# Designing a minibinder against RlpA

The target is the probable endolytic peptidoglycan transglycosylase RlpA from Verrucomicrobiaceae.

Target sequence: MRLPILAPVVVLLASCGTPPPVPSTAPSPTVVETQHGIASIYMDRRTASGERFHAGALTAAHRNWPMGTLVRCTHIHTGRSVVVRINDRGPYMRGRVIDLTPAAASSIGLTRGHGLCRVRIERLR

Starting binder sequence: LEETMARAIEAHKRGDEEAVRGYLRELARMQPGVFAPLQEAAEEQIEDPEESKRLMGIVLDFIEEQQ

Backbone model:
Amino acid sequence: MRLPILAPVVVLLASCGTPPPVPSTAPSPTVVETQHGIASIYMDRRTASGERFHAGALTAAHRNWPMGTLVRCTHIHTGRSVVVRINDRGPYMRGRVIDLTPAAASSIGLTRGHGLCRVRIERLR
Amino acid sequence: LEETMARAIEAHKRGDEEAVRGYLRELARMQPGVFAPLQEAAEEQIEDPEESKRLMGIVLDFIEEQQ
């Protein structure tokens, strides 16, 4: 005597109750270069890319990384990070690796009262 | 302000880190953002880049201790 078992409960478990959560697979950005040094806060009128300077933008100056490069800047002491877009050139002072807008600096705990901090910067792809 | 920065640099040149830290404390009380101009003064007044780098190490350590 055949028992046709044509409705496996597995189908109901797979789709009926709750849709499975989509696993978070957002890949981390690839770090293609890392530098360590001093970050400062800068106040310009014009950027080397031709963009106007905006103190509230998440942008930065770097000596030679391509314009439009995304850079993760980590304040070594606070451990906070911000991602900025390179739109300017400099700084040229020894030991300085990046100049941050006031908004970008504030987000990682680089205070105007100190004006400098140690950072790690990571060029992202 | 410039006088205190010059005293800090001169104290560093003579190896007196305790005096350097005393002047950094004075500078911090005088004006927000003073340590960026201090680095600029140090680059102008200290010919040896490694000596200037050592002073900036002391400055950055001082800043971190205040947090």

Every structure here is a computational prediction, and every outcome is calculated from the modelled interface rather than measured.

## Step 1: D61P

What happens when proline replaces D61 in the binder's fourth helix?

Prediction: Predicted affinity falls sharply. In the starting design, D61 forms a salt bridge with target R118, whereas the variant has no reliable placement on the target. Proline removes the negative charge and cannot donate the backbone hydrogen bond a helix relies on, so either effect may be responsible. The starting design remains the incumbent, the best design so far.

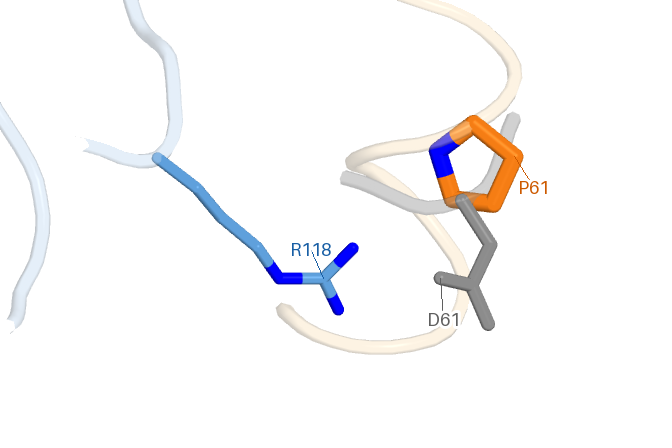
D61P laid onto the earlier design's pose beside target R118, with the old side chain gray, the new one orange and the target blue. Only one of the repeated predictions is pictured each time, with dashes for its possible hydrogen bonds; the text goes by what most predictions agree on, which may be fewer bonds.

## Step 2: G57N

One turn earlier on the same helix, what does G57N do?

Prediction: Predicted binding is stronger. Binder G57 can hydrogen bond to target R118 only through its backbone, while N57 does so with its side chain. An amide oxygen is a good acceptor for arginine, and replacing a flexible glycine may also steady the helix. G57N is carried forward.

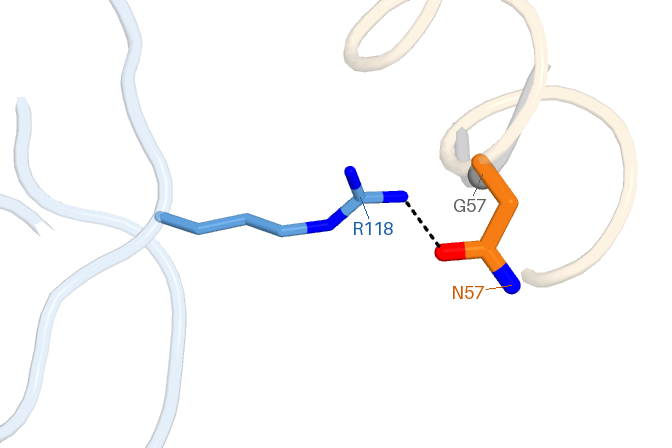
G57N beside target R118.

## Step 3: F35E, A36R and E64K

How does the binder fare with F35E, A36R and E64K together?

Prediction: The combination is predicted to be very harmful. In the incumbent, F35 rests against target H114, the backbone of A36 hydrogen bonds to target R96, and E64 lies against target H77 while forming a salt bridge with target R118. The variant yields no trustworthy complex. Placing positive charges near two target arginines is a plausible cause, but no single substitution can be blamed. All three are dropped.

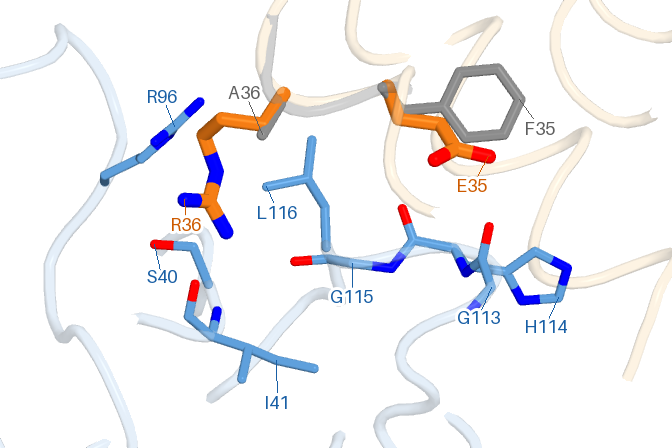
A36R and F35E overlaid on the earlier pose, near target R96, H114 and L116.

## Step 4: A36H

What if only position 36, in the binder's third helix, changes, through A36H?

Prediction: Predicted binding is much weaker. H36 presses against target R96, replacing the backbone hydrogen bond that A36 makes to it, and neighbouring binder F35 loses its contact with target H114. The ring may be too bulky to fit without shifting this end of the helix. The incumbent keeps A36.

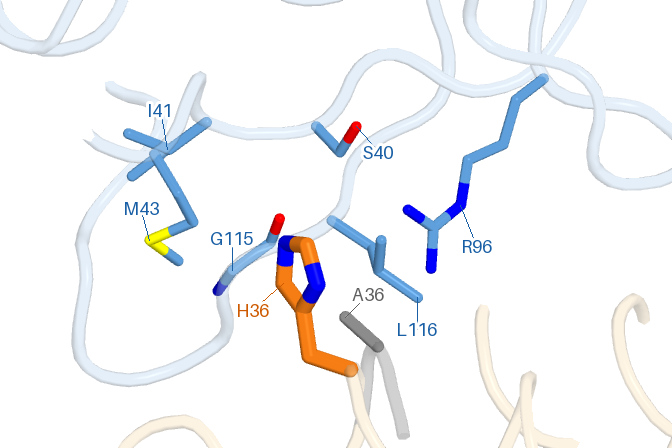
A36H among target residues including S40, R96 and L116.

## Step 5: P49G

What follows from P49G, near the start of the binder's fourth helix?

Prediction: There is a large fall in predicted affinity. P49 sits against target R94, and with glycine there the binder has no dependable docked position. Losing the ring removes that contact surface and also frees a constrained backbone, which may loosen the arrangement of the helices. P49 stays.

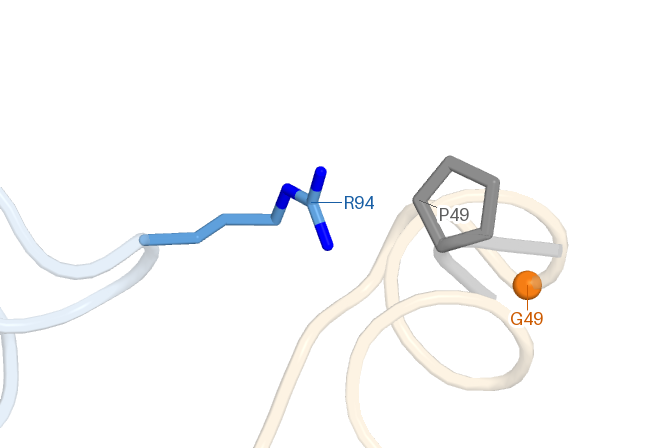
P49G superimposed on the earlier pose beside target R94.

## Step 6: S52Y

Binder S52, also in helix 4, makes no consistent contact with the target. Does S52Y change anything?

Prediction: Predicted affinity rises. Y52 lies against target R94 and hydrogen bonds to its backbone. The backbones of binder E43, I46 and E47 also gain hydrogen bonds to that arginine, while binder P49 loses contact with it. Tyrosine probably spans a gap that serine cannot, offering a flat ring to the arginine and a hydroxyl to its main chain. S52Y joins the incumbent.

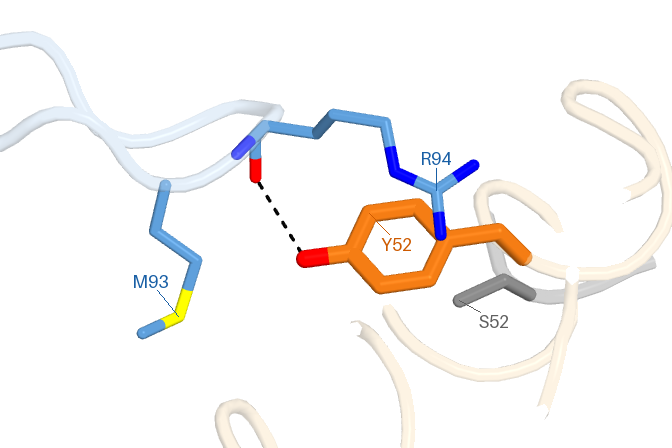
S52Y with target M93 and R94.

## Step 7: E43N

Binder E43, in helix 3, forms a salt bridge with target R94. What does E43N do?

Prediction: The substitution is predicted to be helpful. N43 gives up the salt bridge, the packing against target R94 and a hydrogen bond to that residue's backbone. It still touches target M93 and bonds to R94 through its own backbone, and its side chain hydrogen bonds to the arginine too. The contacts alone do not explain the gain, though a shorter, neutral side chain may be cheaper to bury. E43N is kept.

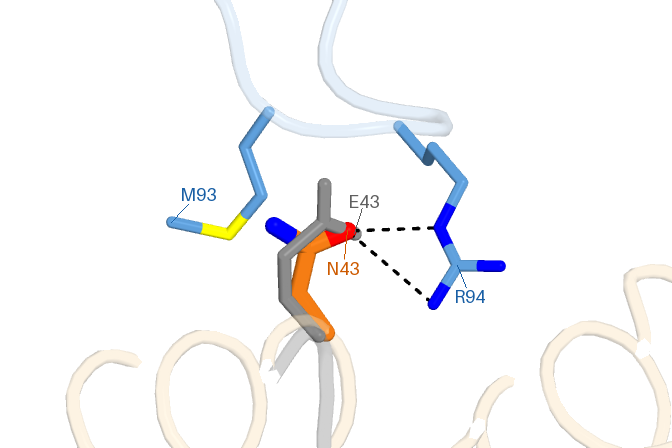
E43N with target M93 and R94.

## Step 8: G33D, A36E and Y52F

What comes of combining G33D, A36E and Y52F?

Prediction: Predicted binding is far weaker. In the incumbent, loop residue G33 makes backbone-to-backbone hydrogen bonds with target R112 and G113, A36 now touches target L116, and Y52 holds target R94. No convincing binding mode emerges for the variant. The acids may crowd a close approach to the target, and phenylalanine lacks tyrosine's hydrogen-bonding hydroxyl, but these effects cannot be separated. The incumbent stands.

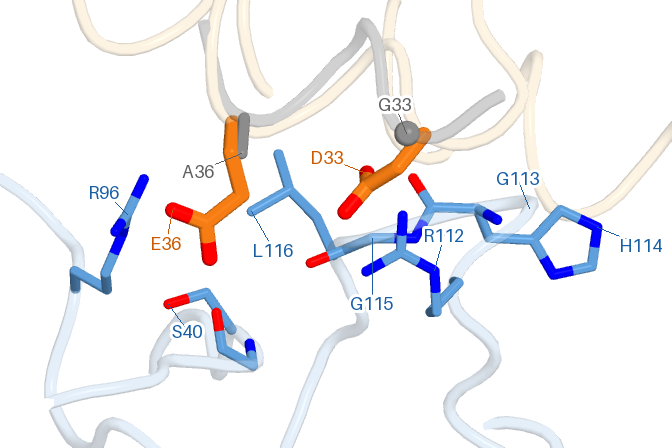
A36E and G33D overlaid on the earlier pose, near target R96, R112, G113 and L116.

## Step 9: Y52T

Threonine, like tyrosine, carries a hydroxyl. How does Y52T compare?

Prediction: Predicted affinity falls. T52 has no lasting target contact, so both the packing and the hydrogen bond with target R94 disappear. Binder N43, I46 and E47 lose their backbone bonds to that arginine, and binder P49 touches it again. This largely reverses step 6, suggesting that a hydroxyl here needs a long side chain to deliver it. Y52 is retained.

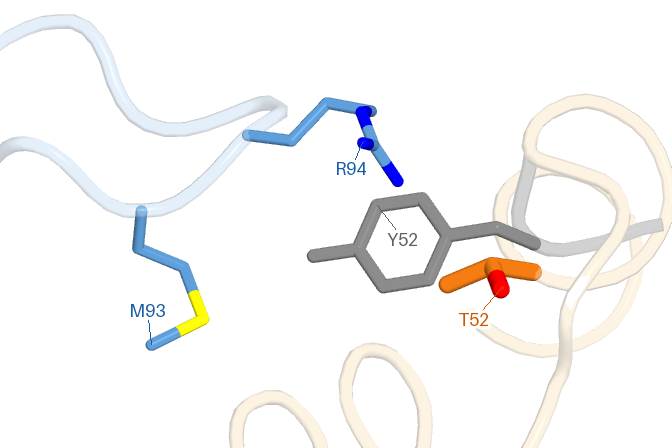
Y52T with target M93 and R94.

## Step 10: M5Q

What about M5Q, in the binder's first helix?

Prediction: It is predicted to be harmless, with no clear benefit. Neither methionine nor glutamine makes a persistent contact with the target, which probably explains why the exchange matters so little. The incumbent keeps M5.

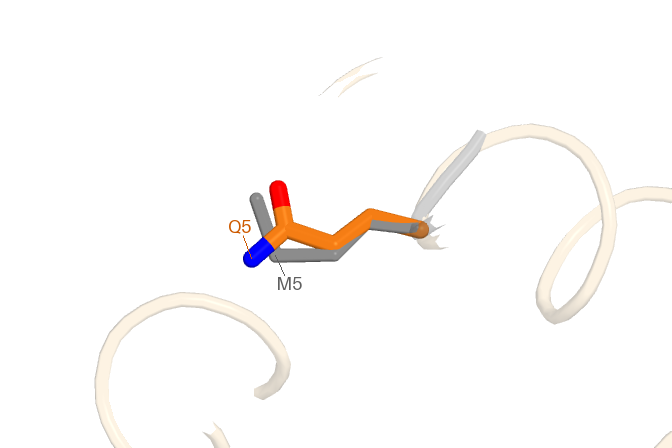
M5Q, with no target residue near enough to be drawn.

## Step 11: E64L

Back in helix 4, what is the effect of E64L?

Prediction: Predicted affinity falls steeply. Binder E64 rests on target H77 and pairs with target R118, while the leucine variant cannot be placed on the target with any certainty. Leucine offers packing surface but no charge, so the missing salt bridge is a likely cause. E64 stays.

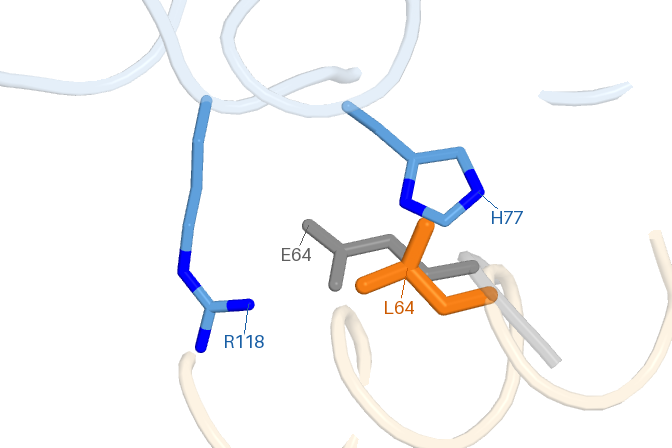
E64L laid onto the earlier pose beside target H77 and R118.

## Step 12: F35N, E47L and D61N

How do F35N, E47L and D61N behave as a set?

Prediction: Together they are predicted to be strongly harmful. In the incumbent, F35 contacts target L116, the backbone of loop residue E47 bonds to target R94, and D61 pairs with target R118. The variant's position on the target is unresolved. Losing a hydrophobic contact and a salt bridge could account for this, although each substitution's share is unknown. None is kept.

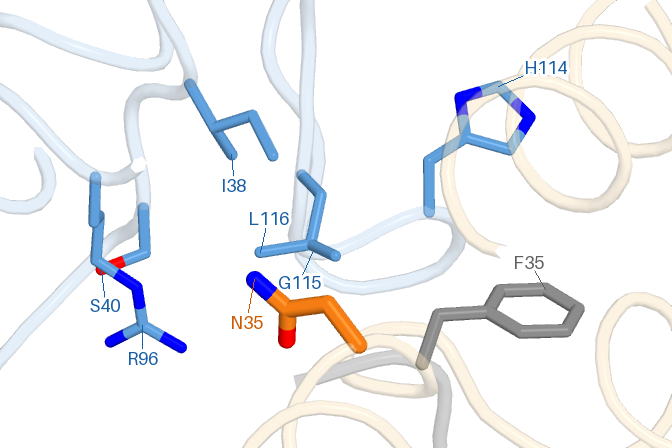
F35N overlaid on the earlier pose, near target I38, H114 and L116.

## Step 13: E64F

What happens when E64F puts an aromatic ring in the position facing target H77?

Prediction: Predicted binding is much weaker. The incumbent's E64 engages both target H77 and R118, but with F64 no credible complex is obtained. Phenylalanine could in principle stack on histidine, yet like leucine it cannot form a salt bridge, which again points to the charge. The incumbent is unchanged.

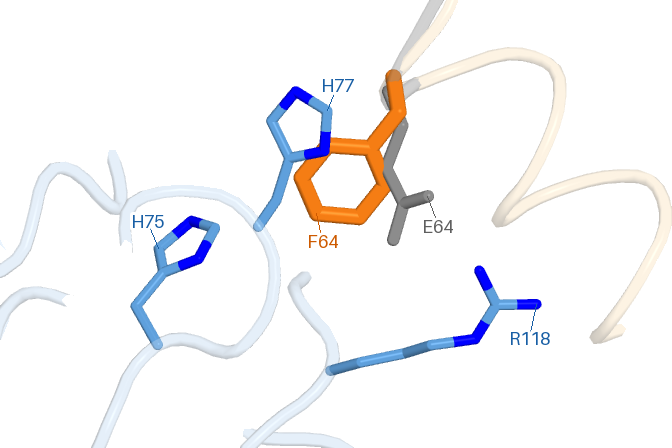
E64F superimposed on the earlier pose with target H75, H77 and R118.

## Step 14: E64Y

And what if that ring carries a hydroxyl, as in E64Y?

Prediction: This too is predicted to be very harmful. Y64 keeps the packing against target H77, but the salt bridge to target R118 is gone, as is the backbone bond from binder E47 to target R94. Three uncharged replacements now agree, suggesting that contact with the histidine cannot make up for the carboxylate. E64 remains.

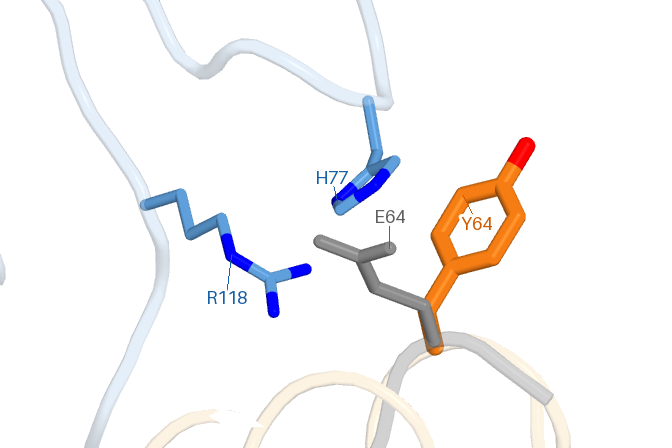
E64Y with target H77 and R118.

## Step 15: H12N, A28Q and A36V

What results from H12N, A28Q and A36V, one in each of the binder's first three helices?

Prediction: Predicted affinity rises. Position 12 has no steady target contact before or after, and position 28 goes from none to grazing target G113 and H114. V36 covers target G115 as well as the L116 that alanine touches. Elsewhere, the backbone of binder E64 gains a hydrogen bond to target H77, and binder Q66 gains one to target H114. In exchange, binder G33 and E47 lose their backbone bonds to target R112 and R94 respectively, and binder F35 eases away from target L116.

Valine's compact hydrophobic shape may suit this surface, but it is not tested alone, so the credit belongs to the set. All three enter the incumbent.

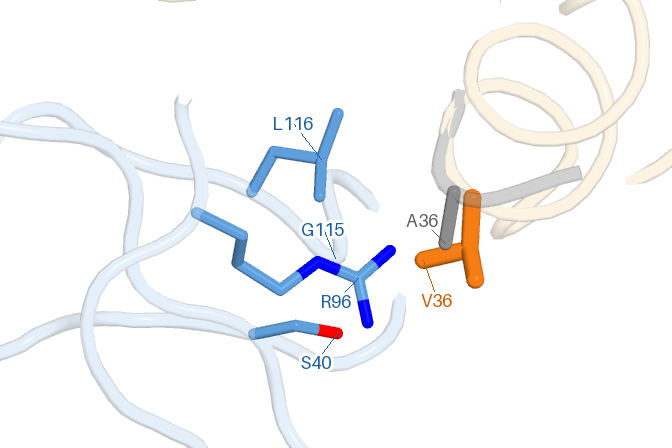
A36V with target S40, R96, G115 and L116.

## Step 16: F35M

What does F35M, next to the new valine, do?

Prediction: Predicted binding is about the same. Binder F35 only brushes target H114 and L116, whereas M35 settles against L116, as does binder Q39. The hydrogen bond to target H114 passes from binder Q66 to Q67. The added packing brings no evident gain, perhaps because either hydrophobic side chain is adequate here. The incumbent keeps F35.

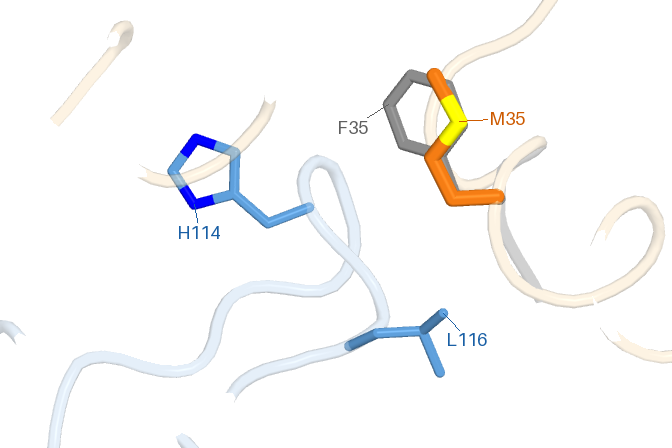
F35M with target H114 and L116.

## The resulting design

The best design overall is the incumbent from step 15, carrying H12N, A28Q, A36V, E43N, S52Y and G57N. Its predicted binding is far stronger than the starting design's, and its interface is modelled with confidence.

Final binder sequence: LEETMARAIEANKRGDEEAVRGYLRELQRMQPGVFVPLQEAANEQIEDPEEYKRLMNIVLDFIEEQQ

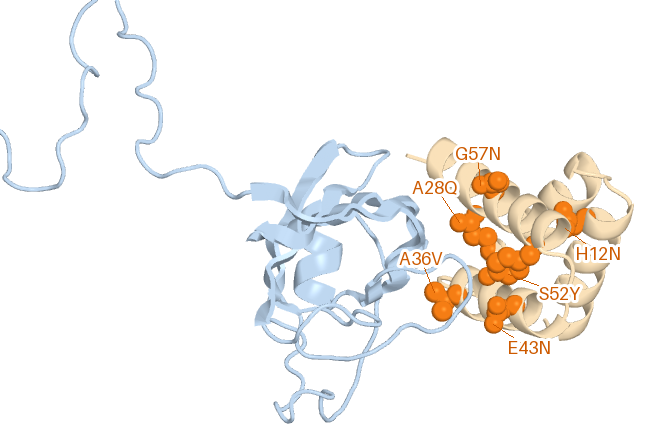
The whole final complex, with the target pale blue, the binder pale orange and the side chains that differ from the start as orange spheres.

## What does this target want from a binder?

The predictions favor a binder that surrounds two target arginines in different ways. For target R118, they favor acids at binder positions 61 and 64, supported by asparagine at 57. For target R94, they favor a long, hydroxyl-bearing aromatic at binder position 52 and a neutral amide over glutamate at 43, with backbone hydrogen bonds from binder N43 and I46.

Around these sites, the preferred model uses close packing. Binder L60 lies across target I38, L116, C117 and R118, binder I63 meets target H114, and binder Q39 and E40 flank target M93, though none of these binder positions is varied. Small nonpolar side chains appear to suit binder position 36, near where binder G33 bonds to the backbone of target G113. Binder position 35 accepts phenylalanine or methionine.

The predictions disfavor removing the acid at binder position 64, proline at 61, glycine at 49, a short side chain at 52 and histidine at 36. Charged residues at 33, 35 and 36 also look risky, although that evidence comes only from combined substitutions.